# Side-chain changes in a minibinder against a TraR/DksA zinc finger protein

A binder for this site must cover greasy side chains while accommodating the charged and polar groups beside them. The target, a TraR/DksA C4-type zinc finger protein from Sulfurovum sp., presents a largely helical surface where phenylalanine, leucine and valine lie among acidic residues. The binder is a helical protein of 68 residues.

Target sequence: MLNTKLEKDRLSIKTKLDKELIQTNAQIEELGSFADVVSPESSLGDVISFDPMNKEEVCQRELKRAYIRKRKLLFMLEHLEDISSFLCNVCGKEIAIERLLLMPKAGRCGDCATAS

Starting binder sequence: SKLEEAIAVLRAMIERIFSSPRPERKALYAELKDKVREFLKGLDRRDQKELTRGLVRAFLEAMRKRSQ

Backbone model:
């Protein structure tokens, strides 16, 4: 029973990470499907080949962002045993996943980081 | 105009994709691809570039709305 709070915290954070990973995988799938829509091979090639840099560059940039996000989420899942890195060192509450994606060593939740 | 009407149609098709269950989306992307091809055939090179830019923008906006 001593470990019940830590187990609850790990389960809560794992659930949120799994949800974010499912959403990120969905974004990768949608971007892949859309890239097929704008691909020269999927449309009249001579029509789209006149501006391949603009559409491919934007799609590839967003896809790269999604894969980087996926890699970060997988890393967090692998290191969930170090629960203290996921909890605010001031109030003990979970640090938002989006905050950890931007600042992996945040140490504080958004509320405590902005409070005096 | 022809370009503005095409962009409006494509935006509506994209919104329909994101409003649909995932199993249905493969067919909807195929419809989108066919429609894009049809519109591009009817446009000059300048308008083809603008259509493509508008299409990519519409898709990214719709995807961002879903992720909040």
């Amino acid at each position: 029973m001593l470990n019940t709070k830590l187990e609850k915290d790990r389960l809560s954070i794992k659930t949120k990470l799994d949800k974010e990973l499912i959403q990120t995988n969905a974004q990768i799938e949608e971007l892949g499907s859309f890239a097929d829509v704008v691909s020269p091979e999927s449309s009249l090639g001579d029509v789209i080949s006149f501006d391949p840099m603009n559409k491919e560059e934007v799609c590839q940039r967003e896809l790269k962002r999604a894969y980087i996000r996926k890699r970060k989420l997988l890393f967090m899942l692998e290191h969930l045993e170090d629960i203290s890195s996921f909890l605010c060192n001031v109030c003990g509450k979970e640090i938002a996943i989006e905050r950890l994606l931007l600042m992996p060593k945040a140490g504080r939740c958004g509320d405590c980081a902005t409070a005096s | 105009s022809k370009l503005e009407e095409a962009i409006a149609v494509l935006r509506a098709m994209i919104e329909r994709i994101f409003s649909s269950p995932r199993p249905e989306r493969k067919a909807l992307y195929a419809e989108l691809k066919d429609k894009v091809r049809e519109f591009l055939k009817g446009l000059d090179r300048r308008d083809q570039k603008e259509l493509t830019r508008g299409l990519v923008r519409a898709f990214l906006e719709a995807m961002r709305k879903r992720s909040q």

All structures and outcomes described here are computed, not measured. Mutations always refer to the binder, and each candidate is made from, and compared with, the best design so far, called the baseline.

## 1. K33L/F59V

In the starting binder, K33 on helix 2 lies against target V37 and S42, while F59 on helix 3 covers target E30, L31 and F34. The candidate is far less likely to bind, by the model, and is set aside. No reliable bound arrangement emerges. Valine probably cannot fill the space of the aromatic ring, although K33L may contribute too.

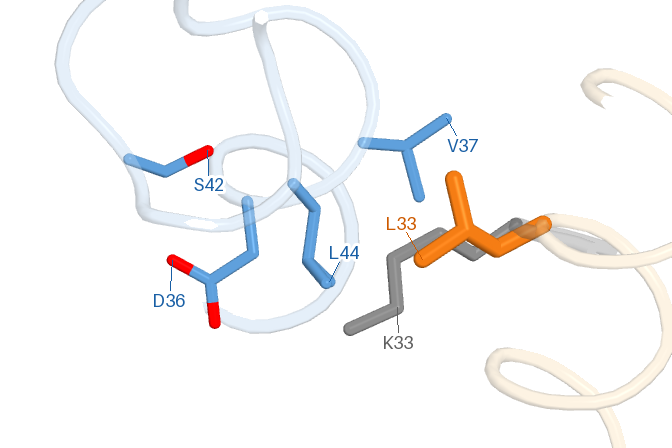
K33L near target D36, V37, S42 and L44, with the old side chain gray, the new one orange and target residues blue. The close-ups each come from a single predicted structure, whose polar contacts are dashed; a bond that most other predictions lack is treated as absent in the text.

## 2. I17S/T52D

I17 on helix 1 only grazes target E30, and T52 on helix 3 rests against target K55. The calculation strongly disfavors the pair and cannot place the binder with confidence. Serine may weaken the binder's own core, or aspartate may be repelled by target D51.

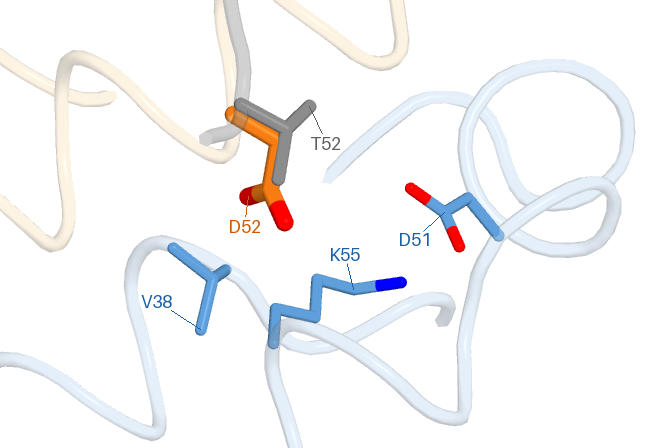
T52D, overlaid on the baseline pose, with target V38, D51 and K55.

## 3. K33F/Q48I

K33 contacts target V37 and S42, and Q48 on helix 3 meets target V47. These mutations are predicted to impair binding and are not kept. F33 reaches target S43 and L44, I48 meets target F50, and binder V36 picks up target L44. However, binder R22 loses target A26 and binder L32 loses target V37. The new contacts, largely with a loop, apparently do not repay those lost on the helical surface.

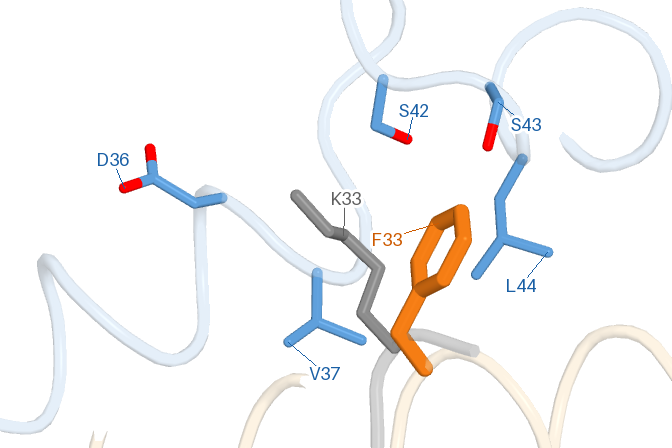
K33F with target D36, V37, S42, S43 and L44.

## 4. Y29R/F59L

Y29 on helix 2 hydrogen-bonds to target E30 and lies across E30, S33 and F34, a patch it partly shares with binder F59. A large reduction in affinity is expected, and the model finds no dependable pose. Arginine could in principle pair with the glutamate, but removing both rings probably leaves target F34 poorly covered.

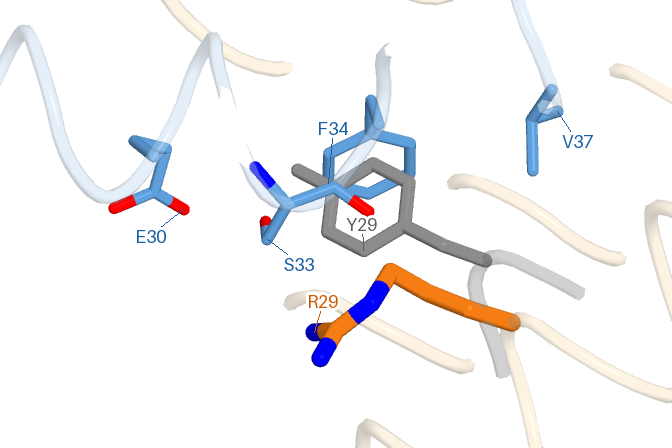
Y29R with target E30, S33, F34 and V37.

## 5. V36L/V56S

V36 on helix 2 just brushes target V37, whereas V56 on helix 3 contacts target F34, K55 and V58. The calculation favors this candidate, which becomes the baseline. L36 reaches target V38, and S56 retains only target F34. Binder L60 gains target V58 and C59, while binder T52 loses target K55. The longer leucine may extend the hydrophobic contact, and the smaller serine may let helix 3 settle differently, but their contributions cannot be separated.

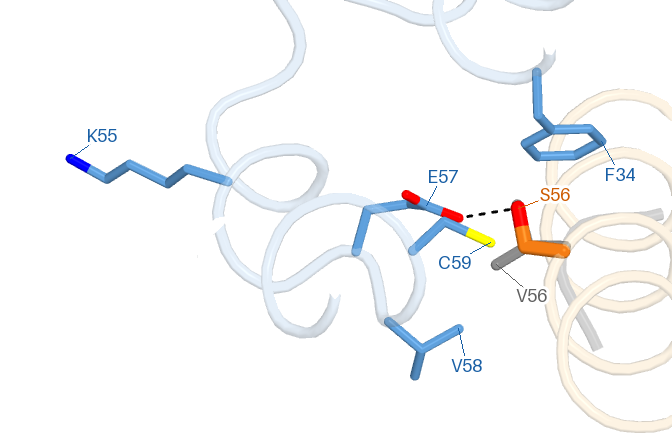
V56S with target F34, K55, E57, V58 and C59.

## 6. F59I/L60E

F59 covers target E30, L31 and F34, and its neighbor L60 now rests on target V58, C59 and E62. Changing both is predicted to impair binding severely, and the binder's placement becomes uncertain. Isoleucine lacks the ring's breadth, and glutamate would bring a negative charge against nonpolar residues and target E62. Either could account for the loss.

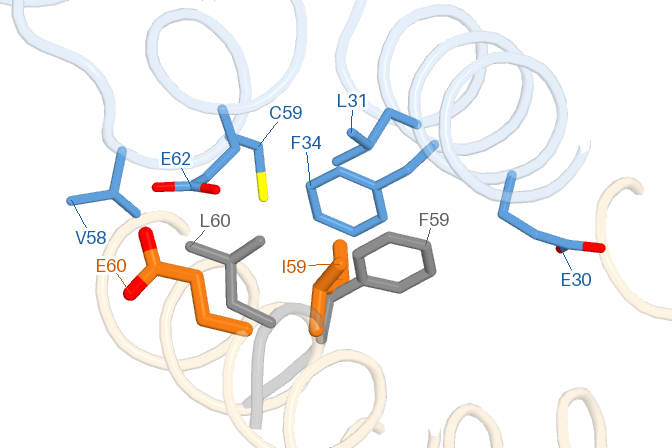
F59I/L60E, overlaid on the baseline pose, with target E30, L31, F34, V58, C59 and E62.

## 7. F18Y/L40E

F18 on helix 1 sits against target E30, and L40 on helix 2 makes glancing contact with target I48. By the model, this candidate is much less likely to bind. Y18 scarcely reaches target E30, E40 has no persistent target partner, and binder R64 loses its salt bridge to target E62. A charge at position 40 may disturb the binder's helix packing, which could explain such a distant effect.

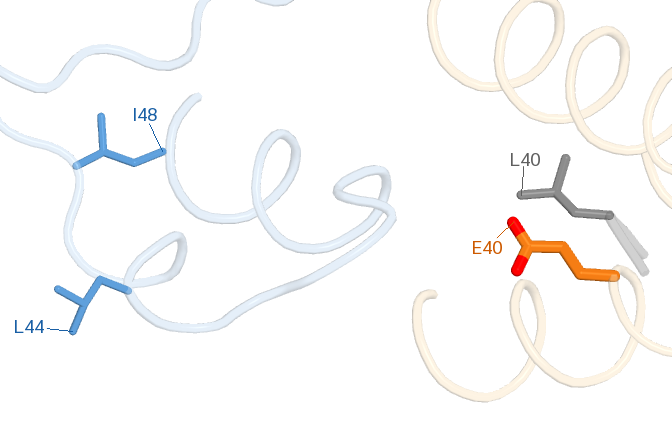
L40E with target L44 and I48.

## 8. L60I/R64Y

On helix 3, L60 contacts target V58, C59 and E62, and R64 forms a salt bridge with that same glutamate. The pair is expected to enhance affinity and is carried forward into the baseline.

I60 keeps target V58 and E62. Y64 lies against target Q27 and E62 and hydrogen-bonds to the latter. Binder M63 now touches target Q27, binder S67 hydrogen-bonds to it, and binder S56 regains target V58. Binder Y29 loses its packing against target E30 but keeps the hydrogen bond. Tyrosine plausibly suits this spot by offering both a polar partner and a broad surface, though I60 may share the credit.

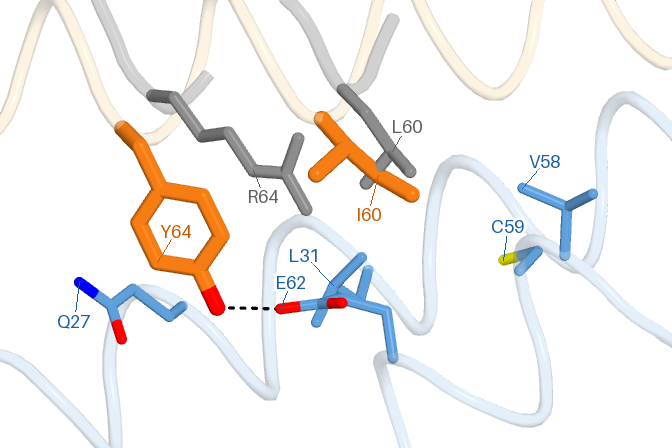
L60I/R64Y with target Q27, L31, V58, C59 and E62.

## 9. L32T/L36A

One turn apart on helix 2, L32 contacts target F34 and V37, and L36 contacts target V37 and V38. Shortening both is heavily disfavored by the calculation, which yields no trustworthy complex. Threonine and alanine probably leave this hydrophobic stretch of the target underfilled.

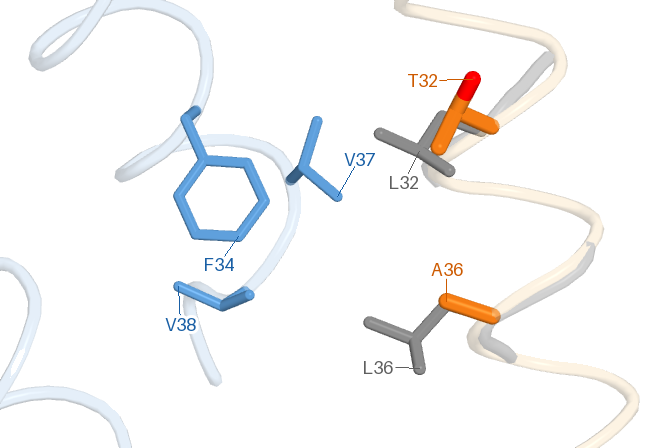
L32T/L36A, overlaid on the baseline pose, with target F34, V37 and V38.

## 10. R25M/Y29H

R25 on helix 2 forms a salt bridge with target E30. Y29 hydrogen-bonds to the same residue and covers target S33, F34 and V37. Affinity is expected to fall sharply, and no well-defined pose remains. Methionine cannot pair with the carboxylate, and histidine is shorter than tyrosine, so two polar links to target E30 are probably lost together.

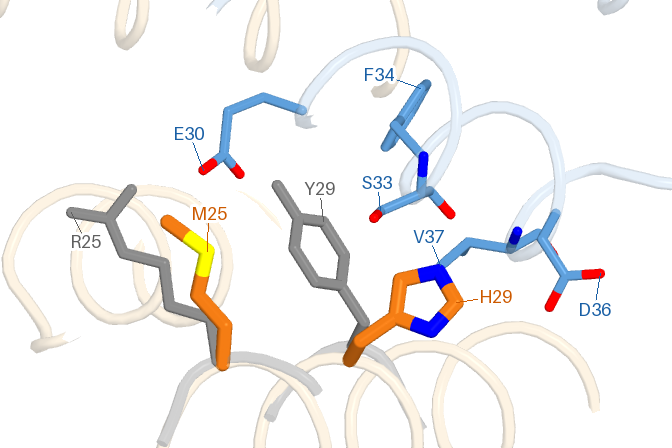
R25M/Y29H, overlaid on the baseline pose, with target E30, S33, F34, D36 and V37.

## 11. L55I/F59Y

L55 on helix 3 rests on target F34, a turn away from F59 and its contacts with target E30, L31 and F34. These modest chemical changes are predicted to impair binding greatly. The pose shifts, and I55 only skims target F34 and V38. Y59 keeps target F34 and hydrogen-bonds to the backbone of target E30, but loses target L31, while binder Y64 leaves target Q27. The added hydroxyl and the altered branching may both disturb a close fit.

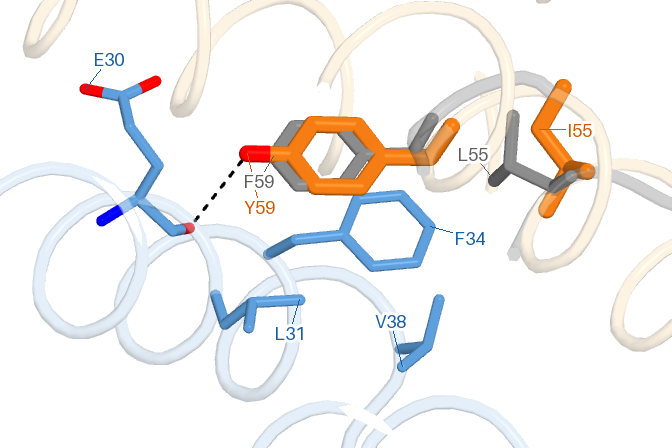
L55I/F59Y with target E30, L31, F34 and V38.

## 12. T52V/S67H

In the baseline, T52 touches target V38, and S67, near the end of helix 3, hydrogen-bonds to target Q27. Predicted binding is essentially unchanged, so the baseline stands. V52 keeps target V38 and adds target E56, H67 leans on target Q27 without the hydrogen bond, and binder K33 gains target S43. Both positions may be tolerant, or a gain may cancel a loss.

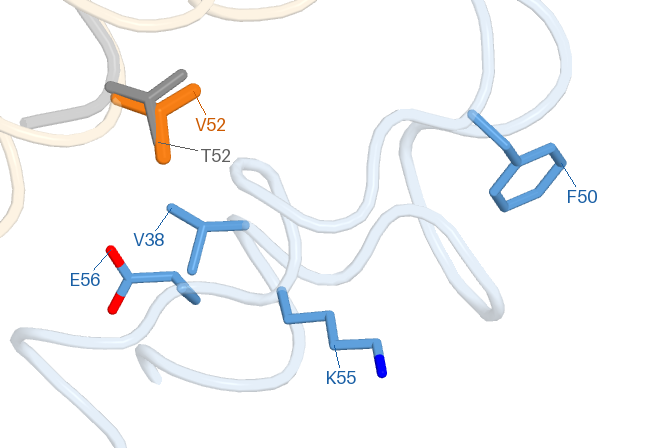
T52V with target V38, F50, K55 and E56.

## 13. Q48M/L55H

Q48 has no lasting target contact in the baseline, whereas L55 lies against target F34. The model rates this candidate far less likely to bind and cannot settle on a pose. Polar histidine beside the target's phenyl ring is the more plausible cause, though Q48M is not excluded.

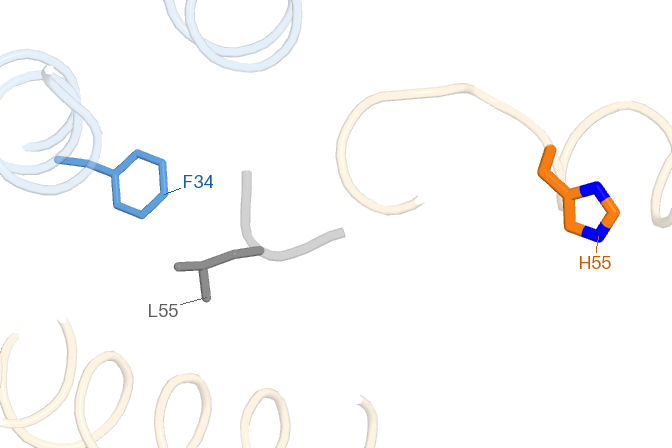
L55H, overlaid on the baseline pose, with target F34.

## 14. Y29N/L36R

Y29 bonds to target E30 and spans target S33, F34 and V37, and L36 continues the contact over target V37 and V38. The calculation disfavors the replacements by a wide margin, with no credible docking. Asparagine is probably too short to do the work of tyrosine, and arginine would put a charge against two valines.

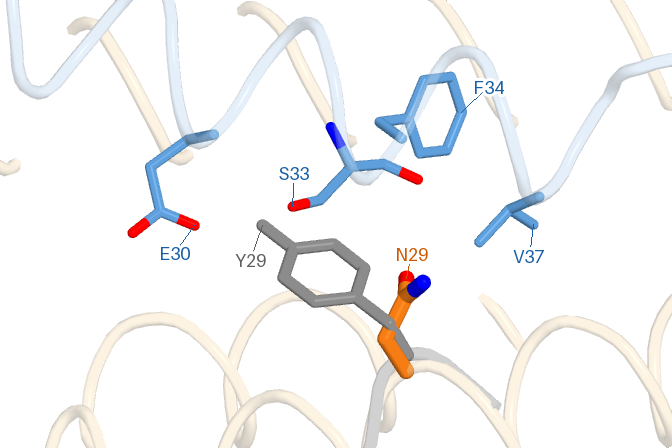
Y29N, overlaid on the baseline pose, with target E30, S33, F34 and V37.

## 15. F18W/L55Y

F18 contacts target E30, and L55 contacts target F34. Enlarging both is expected to reduce affinity substantially, and the bound geometry is left unresolved. The bulkier rings may crowd the interface or the binder's core, but no contacts are available to show which.

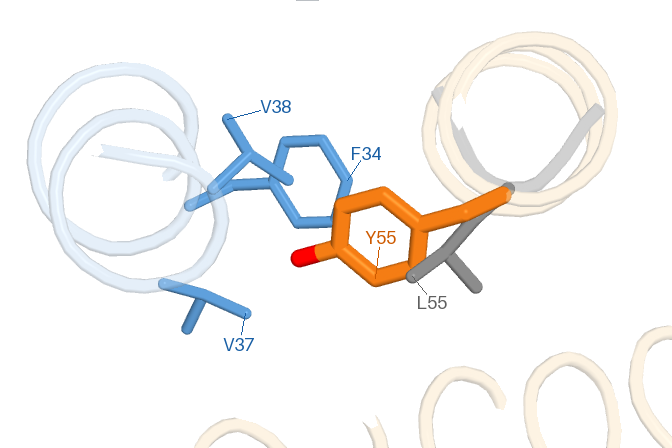
L55Y, overlaid on the baseline pose, with target F34, V37 and V38.

## 16. K49R/F59Y

K49 on helix 3 forms a salt bridge with target D51, and F59 covers target E30, L31 and F34. The candidate is less likely to bind, by the model, and is not adopted. R49 touches target D51 and N54 without the salt bridge. As in candidate 11, Y59 keeps target F34 and bonds to the backbone of target E30 but loses target L31. Binder Y64 and S67 both lose target Q27. The recurring pattern suggests that the hydroxyl draws helix 3 out of position, although F59Y is never tested alone.

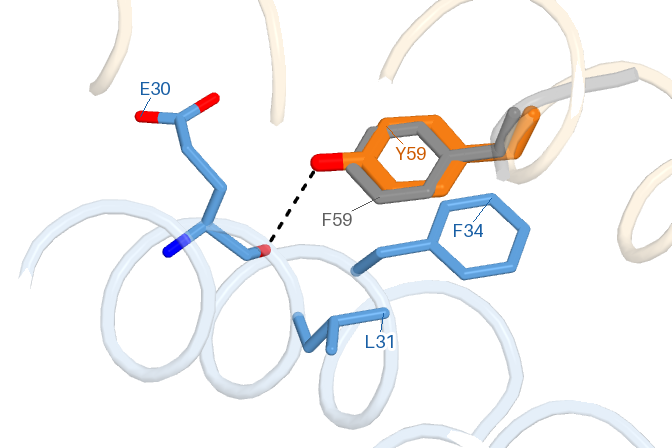
F59Y with target E30, L31 and F34.

## What the predictions favor

The best design is candidate 8, which carries V36L/V56S/L60I/R64Y. It is predicted to bind far better than the starting design, and its interface is modelled with confidence.

Its sequence is: SKLEEAIAVLRAMIERIFSSPRPERKALYAELKDKLREFLKGLDRRDQKELTRGLSRAFIEAMYKRSQ

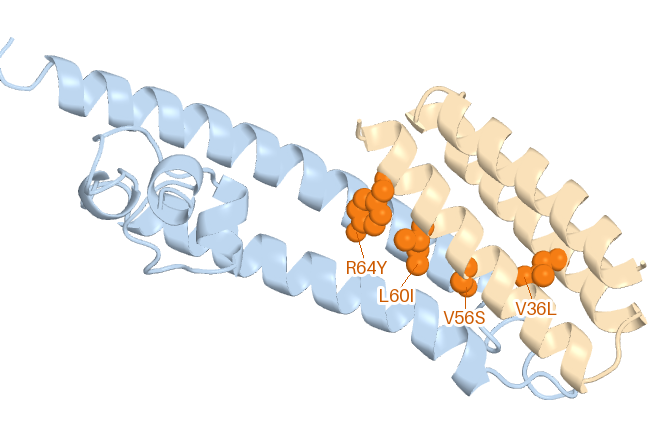
The final complex, with the target pale blue, the binder pale orange and side chains that differ from the start as orange spheres.

Because mutations come in pairs, preferences at single positions are inferences. The predictions favor a hydrophobic center over target L31, F34, V37 and V38, supplied by binder F59 and leucines at 32, 36 and 55. Binder Y29 joins this center to target E30, which also receives salt bridges from binder R22 and R25 and contact from binder F18.

Along helix 3, the favored design has a small serine at 56 and a nonpolar isoleucine at 60 against target V58. Binder Y64 bridges target Q27 and E62, with binder M63 and S67 also meeting Q27. Binder K33 and K49 pair with target D36 and D51, respectively. Positions 52 and 67 accept valine and histidine together without predicted benefit.

The calculations argue against replacing binder Y29, L55 or F59, even with close relatives, and against enlarging F18 or removing the charge at 25. They also disfavor shrinking the helix 2 leucines, introducing charge at 36, 40, 52 or 60, and trading contacts on the target's helical surface for contacts with its loop.